Mutating a minibinder against a haloacid dehalogenase

The target is a haloacid dehalogenase from Candidatus Paceibacterota.

Target sequence: MQKLLISDFSQVLLFPKTISYSGSLNKLYNQVVAEKQNFEDFYILNEPLLTELQKLEVEKVIFTTGTVQNAPEIRSKVQAVFKKIFTVPMIGIQKTNSEAYTRICEELNTDPANALFIDDTQANVSAAQQAGLQAVVYENNAQILSAIESWIRNDT

Starting binder sequence: NFEIESLEDYFSPYKDKKDFIEAIKEHIEKVKGQLKELKENDDEDAEDYENYLAFVEEFLKEKEQQ

Structure prediction before any mutation:
């Protein structure tokens, strides 16, 4: 049975260093680059989660809107775990539209029923569920790793 | 490069170089149309589309030289 993990990037794998920051991490990155600031002063990579995901023998891809995942400071660590990136501009379908998830599964020759989507935004999770994927809102690493373990064990 | 590899995989069904290049050009025009609509609606996602467009246009230039 081929399983596919699809993960959001912002607020799952990458966090603002200032916990109270509530804006777009992608817009922040545009400013960091334009002002030649140090990436590490603004961001924290979720290395503990990346380490655990790397151990999983399932195909893993990112589905995100922006470009911050390509930052040179983190790219090699992200690429060690995730094989492909899909972005909203690339596929032309918003994360709140269930068709985005069926399109990604089709591109990867994967039945939606064999895919798990994780994202911090409920509307995106709901759209993936409507497409027939299993989907879980990311709250913290312990919670998401438990959900992933249950998904891997699920025989349907 | 990670992003370049993802674009190559996305267009990999086009095995003839001429068809591969044309597919990328058609994709660029589709993205430009979506960007125009986002700008007309003052959609904050427009900046992400601009960044993607710049990246895929550079990708096209590199493939045309090979």
């Amino acid at each position: 049975m081929q399983k596919l993990l699809i993960s959001d990037f912002s607020q799952v794998l990458l966090f603002p260093k200032t916990i109270s920051y509530s804006g777009s991490l992608n817009k922040l990155y545009n400013q960091v680059v334009a002002e030649k600031q140090n990436f590490e002063d603004f961001y924290i990579l979720n290395e503990p989660l990346l380490t655990e995901l790397q151990k999983l023998e399932v195909e893993k891809v990112i589905f995100t809107t922006g470009t911050v995942q390509n930052a040179p400071e983190i790219r090699s660590k992200v690429q060690a775990v995730f094989k492909k990136i899909f972005t909203v501009p690339m596929i032309g379908i918003q994360k709140t539209n269930s068709e985005a998830y069926t399109r990604i599964c089709e591109e990867l020759n994967t039945d939606p029923a064999n895919a798990l989507f994780i994202d911090d935004t409920q509307a995106n999770v709901s759209a993936a569920q409507q497409a027939g994927l299993q989907a879980v809102v990311y709250e913290n690493n312990a919670q998401i790793l438990s959900a992933i373990e249950s998904w891997i064990r699920n025989d349907t | 490069n990670f992003e370049i590899e993802s674009l190559e995989d996305y267009f990999s069904p086009y095995k003839d170089k001429k068809d591969f290049i044309e597919a990328i050009k058609e994709h660029i025009e589709k993205v430009k149309g979506q960007l125009k609509e986002l700008k007309e609606n003052d959609d904050e996602d427009a900046e992400d589309y601009e960044n993607y467009l710049a990246f895929v246009e550079e990708f096209l230039k590199e493939k045309e030289q090979q």

All the structures and effects described here are computed predictions, and none has been checked by experiment.

1. We begin with Glu50→Ala in the binder's third helix. The starting design, our first parent, cannot be placed reliably on the target, so Glu50 has no known partner. The predicted effect is neutral, and we keep the parent. The mutant's placement is just as uncertain, leaving no contacts to interpret.

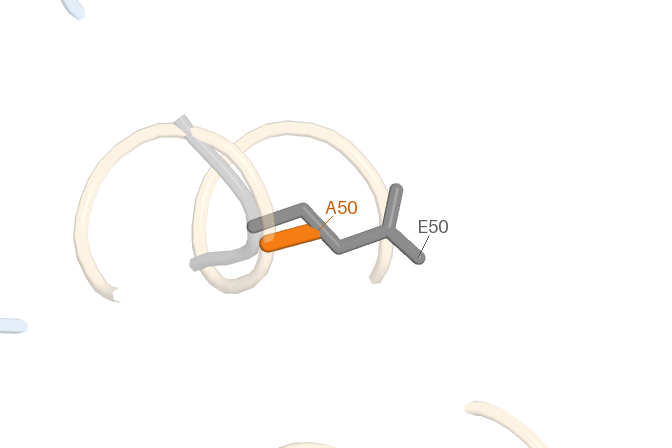
Glu50→Ala has no target residue near enough to draw; close-ups show the old side chain in gray, the new one in orange and target residues in blue. Only one of the repeated predictions is pictured each time, with dashes for its possible hydrogen bonds; the text counts only contacts that most of the models share.

2. Next comes Glu3→Met in the first helix, again with no dependable contacts for the old residue. This is predicted to stabilize the complex greatly, and the mutant becomes the parent. Met3 rests against the target's Asn70, Ile85 and Thr87 and forms a backbone hydrogen bond with Asn70. A flexible, nonpolar side chain probably suits this partly hydrophobic patch better than a carboxylate, which is costly to take out of water.

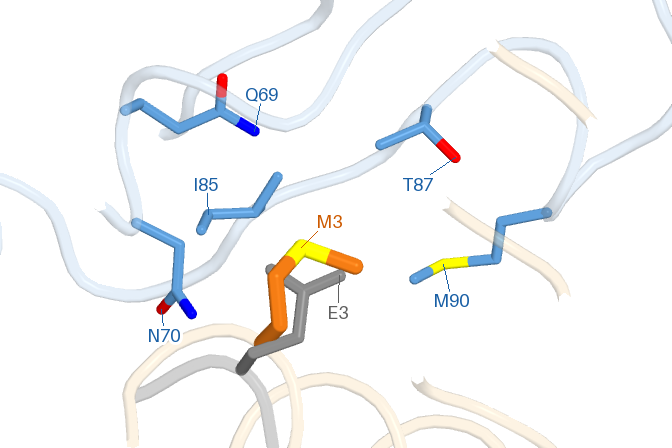
Glu3→Met is shown with target residues Gln69, Asn70, Ile85, Thr87 and Met90.

3. Now we pair Glu5→Asp with Asp48→Ser. Glu5, in the first helix, hydrogen-bonds to the target's Gln79, while Asp48, in the third, lies against its Thr65 and Gly66. The predicted effect is positive, and both mutations carry forward. Asp5 keeps the Gln79 bond, Ser48 touches only Thr65, and binder Glu44 loses a backbone hydrogen bond to target Lys27. These contacts do not explain the gain, and we cannot credit either mutation alone.

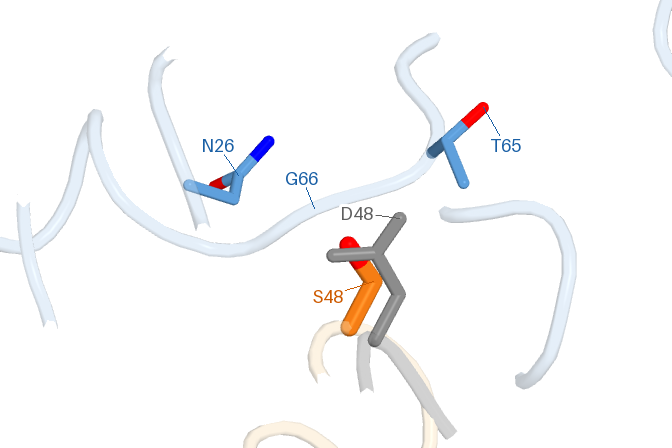
Asp48→Ser appears beside the target's Asn26, Thr65 and Gly66.

4. This mutant combines Phe2→Leu and Gln34→Arg. Phe2, in the first helix, nestles among the target's Val78, Gln79, Phe82, Lys83, Lys84 and Ile85, with a backbone hydrogen bond to Asn70. Gln34, in the second, only grazes target Pro89 and Gly92. The pair is predicted to weaken binding sharply, so the parent stays. Leu2 loses Val78 and Lys84, and the binder's first three residues lose their hydrogen bonds to Asn70. Arg34 brushes target Gln94, and new contacts from binder Met3 to Met90 and binder Asp45 to Gln94 apparently fail to compensate.

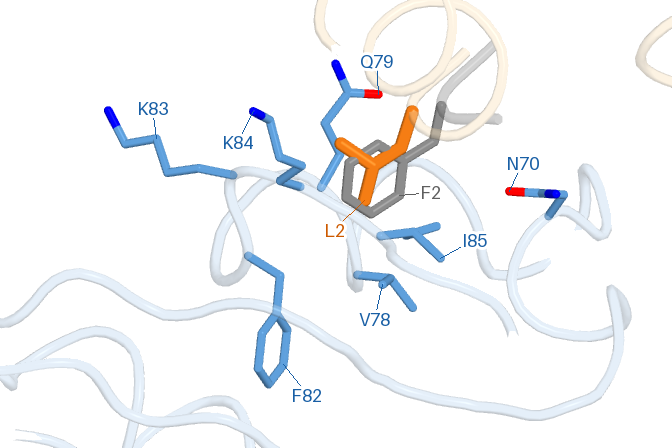
Phe2→Leu is drawn among target residues including Asn70, Val78, Phe82 and Ile85.

5. Here we take Phe2→Leu by itself, replacing the ring that lies along the target between Val78 and Ile85. The predicted effect is strongly negative, so this mutation does harm even without Arg34. Leu2 again misses Val78 and Lys84, the same Asn70 bonds disappear, and binder Asp5 lets go of Gln79. The broad, flat ring probably fills this site in a way leucine cannot, holding its neighbours in position to hydrogen-bond.

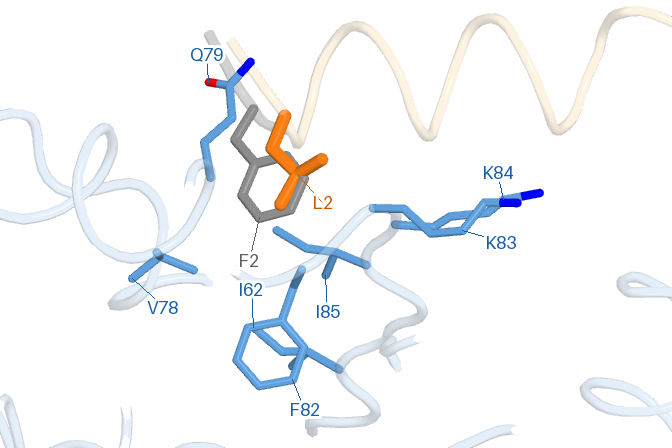
Phe2→Leu is seen with target residues including Ile62, Val78, Phe82 and Ile85.

6. We turn to Asn1→Tyr with Val31→Tyr. Asn1, at the binder's tip, hydrogen-bonds to target Asn70, and Val31, in the second helix, just reaches target Pro89. The mutations are predicted to destabilize the complex severely, and neither is kept. The mutant has no reliable position on the target. A lost polar bond or crowding by either ring could be responsible.

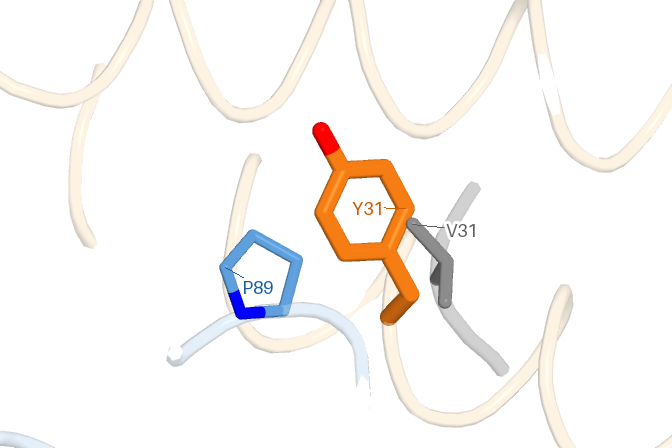
Val31→Tyr is shown next to the target's Pro89.

7. Glu44→Gly and Tyr52→Asp both fall in the third helix. Glu44 lightly touches target Lys27, while Tyr52 leans on target Pro89 and Met90. Predicted binding weakens greatly, and the parent stands. No trustworthy arrangement of the complex remains. Aspartate puts a charge where a ring met nonpolar surface, and glycine tends to loosen helices, so either may contribute.

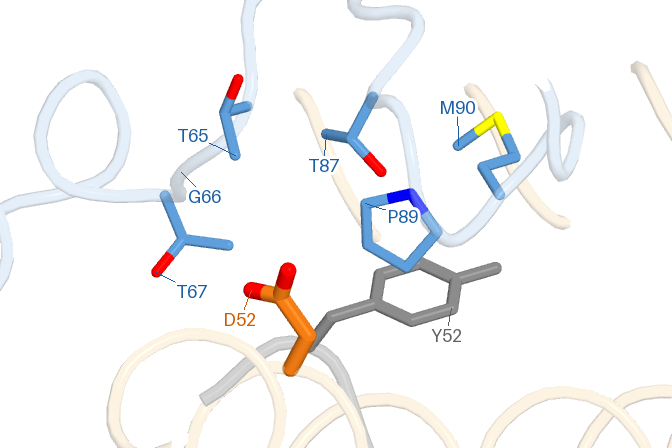
Tyr52→Asp, overlaid on the parent's pose, is shown with target residues including Thr87, Pro89 and Met90.

8. Now Phe2→Leu is joined by Asp45→Leu. Phe2 occupies its site by target Val78 and Ile85, and Asp45, in the third helix, contacts target Thr65. The predicted effect is negative, so we retain the parent. Leu2 gains a backbone hydrogen bond to Gln79 but loses Val78 and Lys84, and the Asn70 bonds go again. Binder Phe55 leaves Thr67, while Leu45 meets target Gln94. The penalty is milder than for Phe2→Leu alone, suggesting that Leu45 offsets part of it.

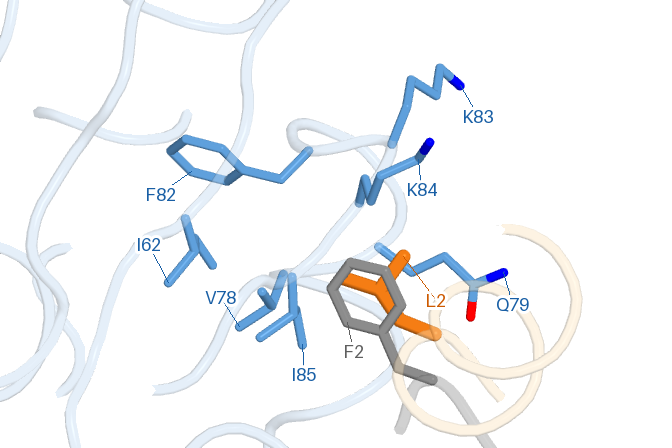
Phe2→Leu is pictured with target residues including Val78, Gln79, Lys84 and Ile85.

9. Tyr52→Leu exchanges the ring lying against the target's Pro89 and Met90 for a smaller, branched hydrocarbon. This is predicted to destabilize the complex greatly, and tyrosine stays. The binder can no longer be placed with confidence. Hydrophobicity alone seems insufficient here; the reach or flat shape of tyrosine probably matters.

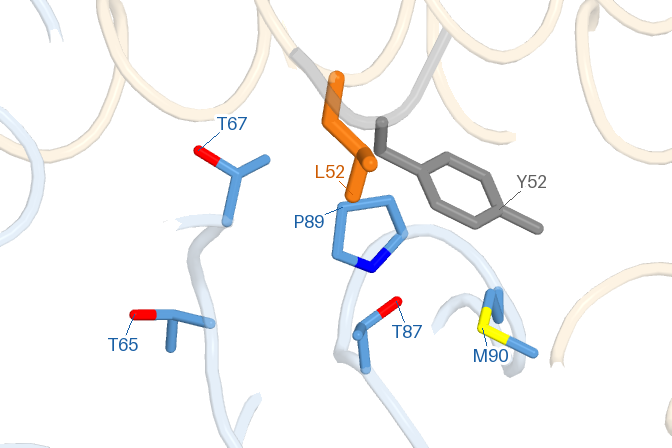
Tyr52→Leu appears with the target's Thr65, Thr67, Thr87, Pro89 and Met90.

10. Asn1→Ser and Phe2→Met change adjacent residues that both hydrogen-bond to target Asn70, with Phe2 also filling the site by Val78 and Ile85. The predicted effect is large and negative, and we drop both. Ser1 only skims the target's Asn70, Arg75 and Gln79. Met2 retains Val78, Gln79, Phe82 and Ile85, but binder Met3 loses its packing against Asn70, Ile85 and Thr87. The binder's tip may have shifted, though we cannot say which mutation is responsible.

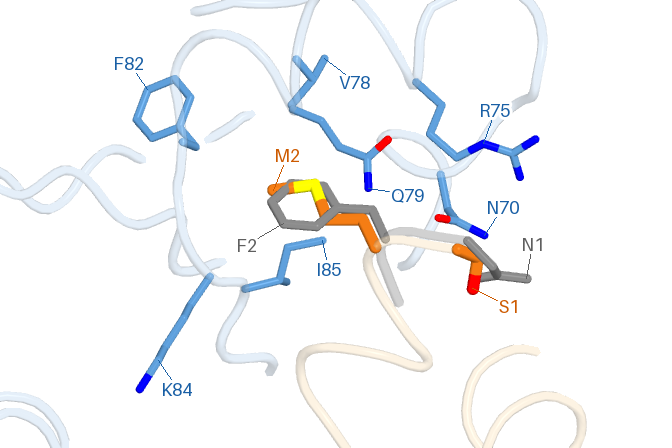
Asn1→Ser and Phe2→Met are drawn with target residues including Asn70, Arg75, Gln79 and Phe82.

11. Consider Val31→Phe with Glu47→Asp. Val31 has a marginal contact with target Pro89, while Glu47, in the third helix, lies along target Lys27 and hydrogen-bonds to Asn30. Together they are predicted to weaken binding substantially, leaving the parent in place. The mutant's contacts are too uncertain to read. Aspartate may be too short to reach Asn30, or position 31 may lack room for a ring, which would also fit the Val31→Tyr mutant.

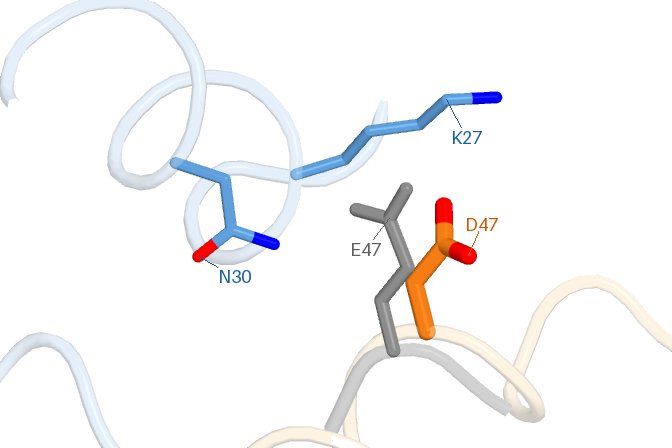
Glu47→Asp is shown beside target Lys27 and Asn30.

12. In Asp5→Glu with Ser48→Ile, we change a residue hydrogen-bonded to target Gln79 and one touching target Thr65. The pair is predicted to destabilize the complex strongly and is set aside. Yet Glu5 keeps the bond, Ile48 reaches both Thr65 and Pro89, and binder Glu44 gains a salt bridge to Lys27. The contacts do not account for the loss, although a bulky, β-branched isoleucine might fit poorly here.

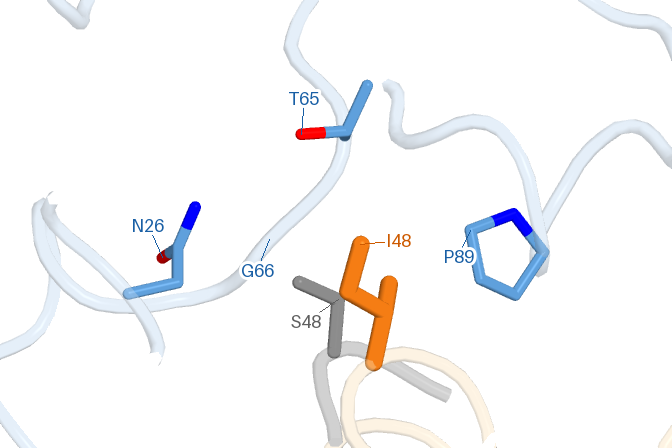
Ser48→Ile is seen with the target's Asn26, Thr65, Gly66 and Pro89.

13. Tyr52→Gln offers a neutral, polar side chain in place of the ring on target Pro89 and Met90. The predicted effect is heavily negative, and the parent is unchanged. Once more, no reliable placement emerges. Since neither leucine nor glutamine can stand in for tyrosine, its large aromatic surface is probably what this patch needs.

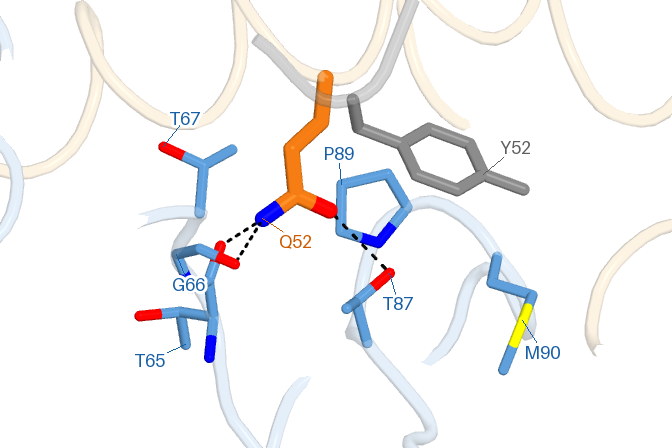
Tyr52→Gln is pictured with target Thr65, Thr67, Thr87, Pro89 and Met90.

14. We move to Met3→Gln and Asp9→Tyr in the first helix. In this parent, Met3 contacts the target's Thr67, Asn70, Ile85 and Thr87, and Asp9 forms a salt bridge with its Lys84. Binding is predicted to be much weaker, so neither carries forward. Gln3 keeps only the backbone bond to Asn70. Tyr9 gives up the salt bridge, touching target Lys84 and Leu108 and hydrogen-bonding to the Glu107 backbone. Binder Phe2 gains some packing, but it loses a hydrogen bond, as do binder Asn1 and Asn51. Losing the methionine packing, the charge pair or both is the likely cost.

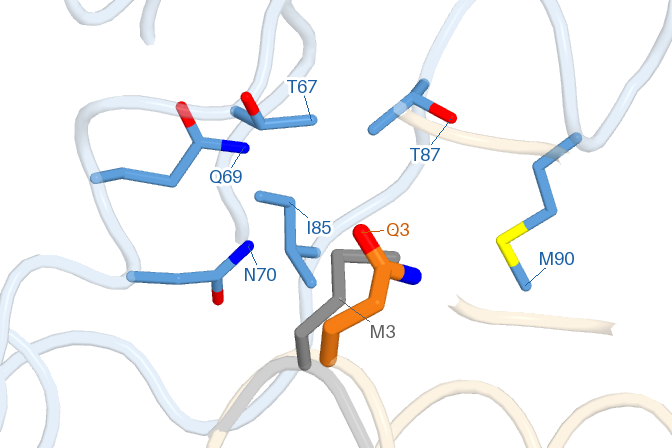
Met3→Gln appears among target residues including Thr67, Asn70, Ile85 and Thr87.

15. Ser6→Thr and Leu7→Tyr also lie in the first helix. Ser6 sits against target Ile85 and hydrogen-bonds to its backbone, while Leu7 just brushes target Met90. The mutations are predicted to destabilize the complex considerably, and we keep the parent. With the mutant's position unresolved, we can only infer that threonine's extra methyl disturbs a close fit, or that tyrosine is too bulky.

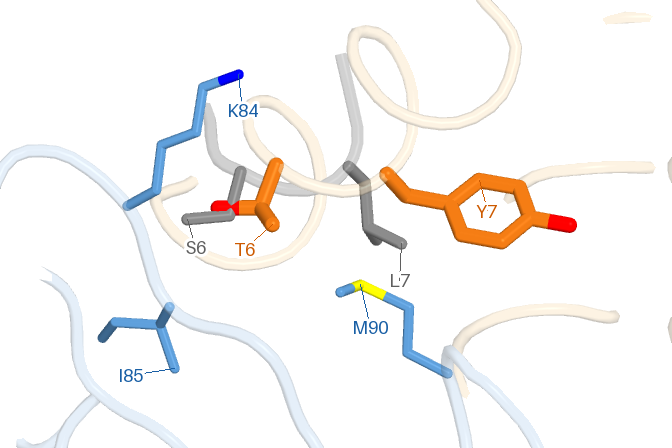
Ser6→Thr and Leu7→Tyr are shown with the target's Lys84, Ile85 and Met90.

16. Now take Leu7→Ile with Ser48→Asp. Leu7 grazes target Met90, and Ser48 rests on target Thr65. The pair is predicted to strengthen binding, and we adopt both. Ile7 still only grazes Met90, but Asp48 hydrogen-bonds to Thr65 and regains Gly66. Binder Glu44 forms a backbone hydrogen bond and a salt bridge with Lys27, and binder Glu47 settles against Asn30, although binder Phe55 leaves Asn70. This polar network may explain the gain, but Asp48 was removed in an earlier favorable mutant, so Ile7 may matter as well.

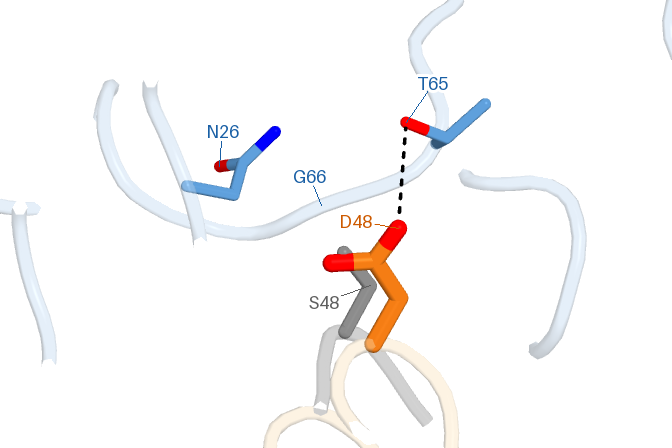
Ser48→Asp is drawn beside target Asn26, Thr65 and Gly66.

That mutant is the best design overall. It differs from the start by Glu3→Met, Glu5→Asp and Leu7→Ile, and is predicted to form a far more stable complex, with a confidently modelled interface.

Final binder sequence: NFMIDSIEDYFSPYKDKKDFIEAIKEHIEKVKGQLKELKENDDEDAEDYENYLAFVEEFLKEKEQQ

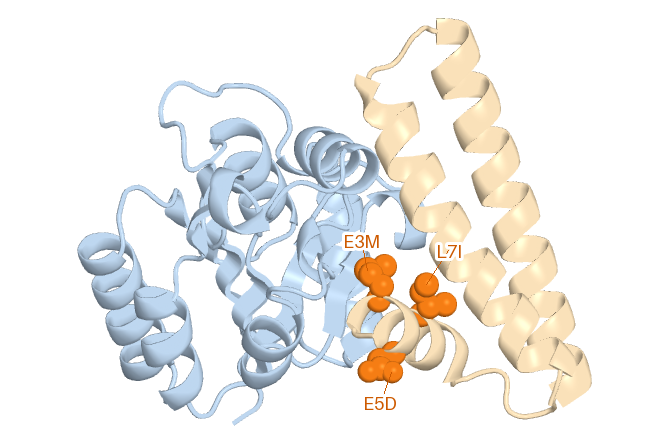
The whole final complex shows the target in pale blue and the binder in pale orange, with side chains that differ from the start as orange spheres.

So what does this target want from a binder? The predictions most clearly favor three anchors, each supported by single mutations. These are phenylalanine at position 2, by the target's Val78, Phe82 and Ile85; a flexible, nonpolar methionine at 3, by its Asn70, Ile85 and Thr87; and an aromatic tyrosine at 52, on its Pro89 and Met90.

Around them the predictions favor polar partners, though that evidence comes from paired mutations. At one end, binder Asn1, Asp5, Ser6 and Asp9 meet target Asn70, Gln79, the Ile85 backbone and Lys84, respectively. In the third helix, the acidic Glu44, Glu47 and Asp48 meet target Lys27, Asn30 and Thr65.

The changes to avoid are replacing the rings at binder positions 2 and 52 with smaller side chains, and making position 3 polar or charged. More tentatively, the predictions also disfavor rings at 1, 7, 9 and 31, and a bulky hydrophobic residue at 48, even where it adds contacts.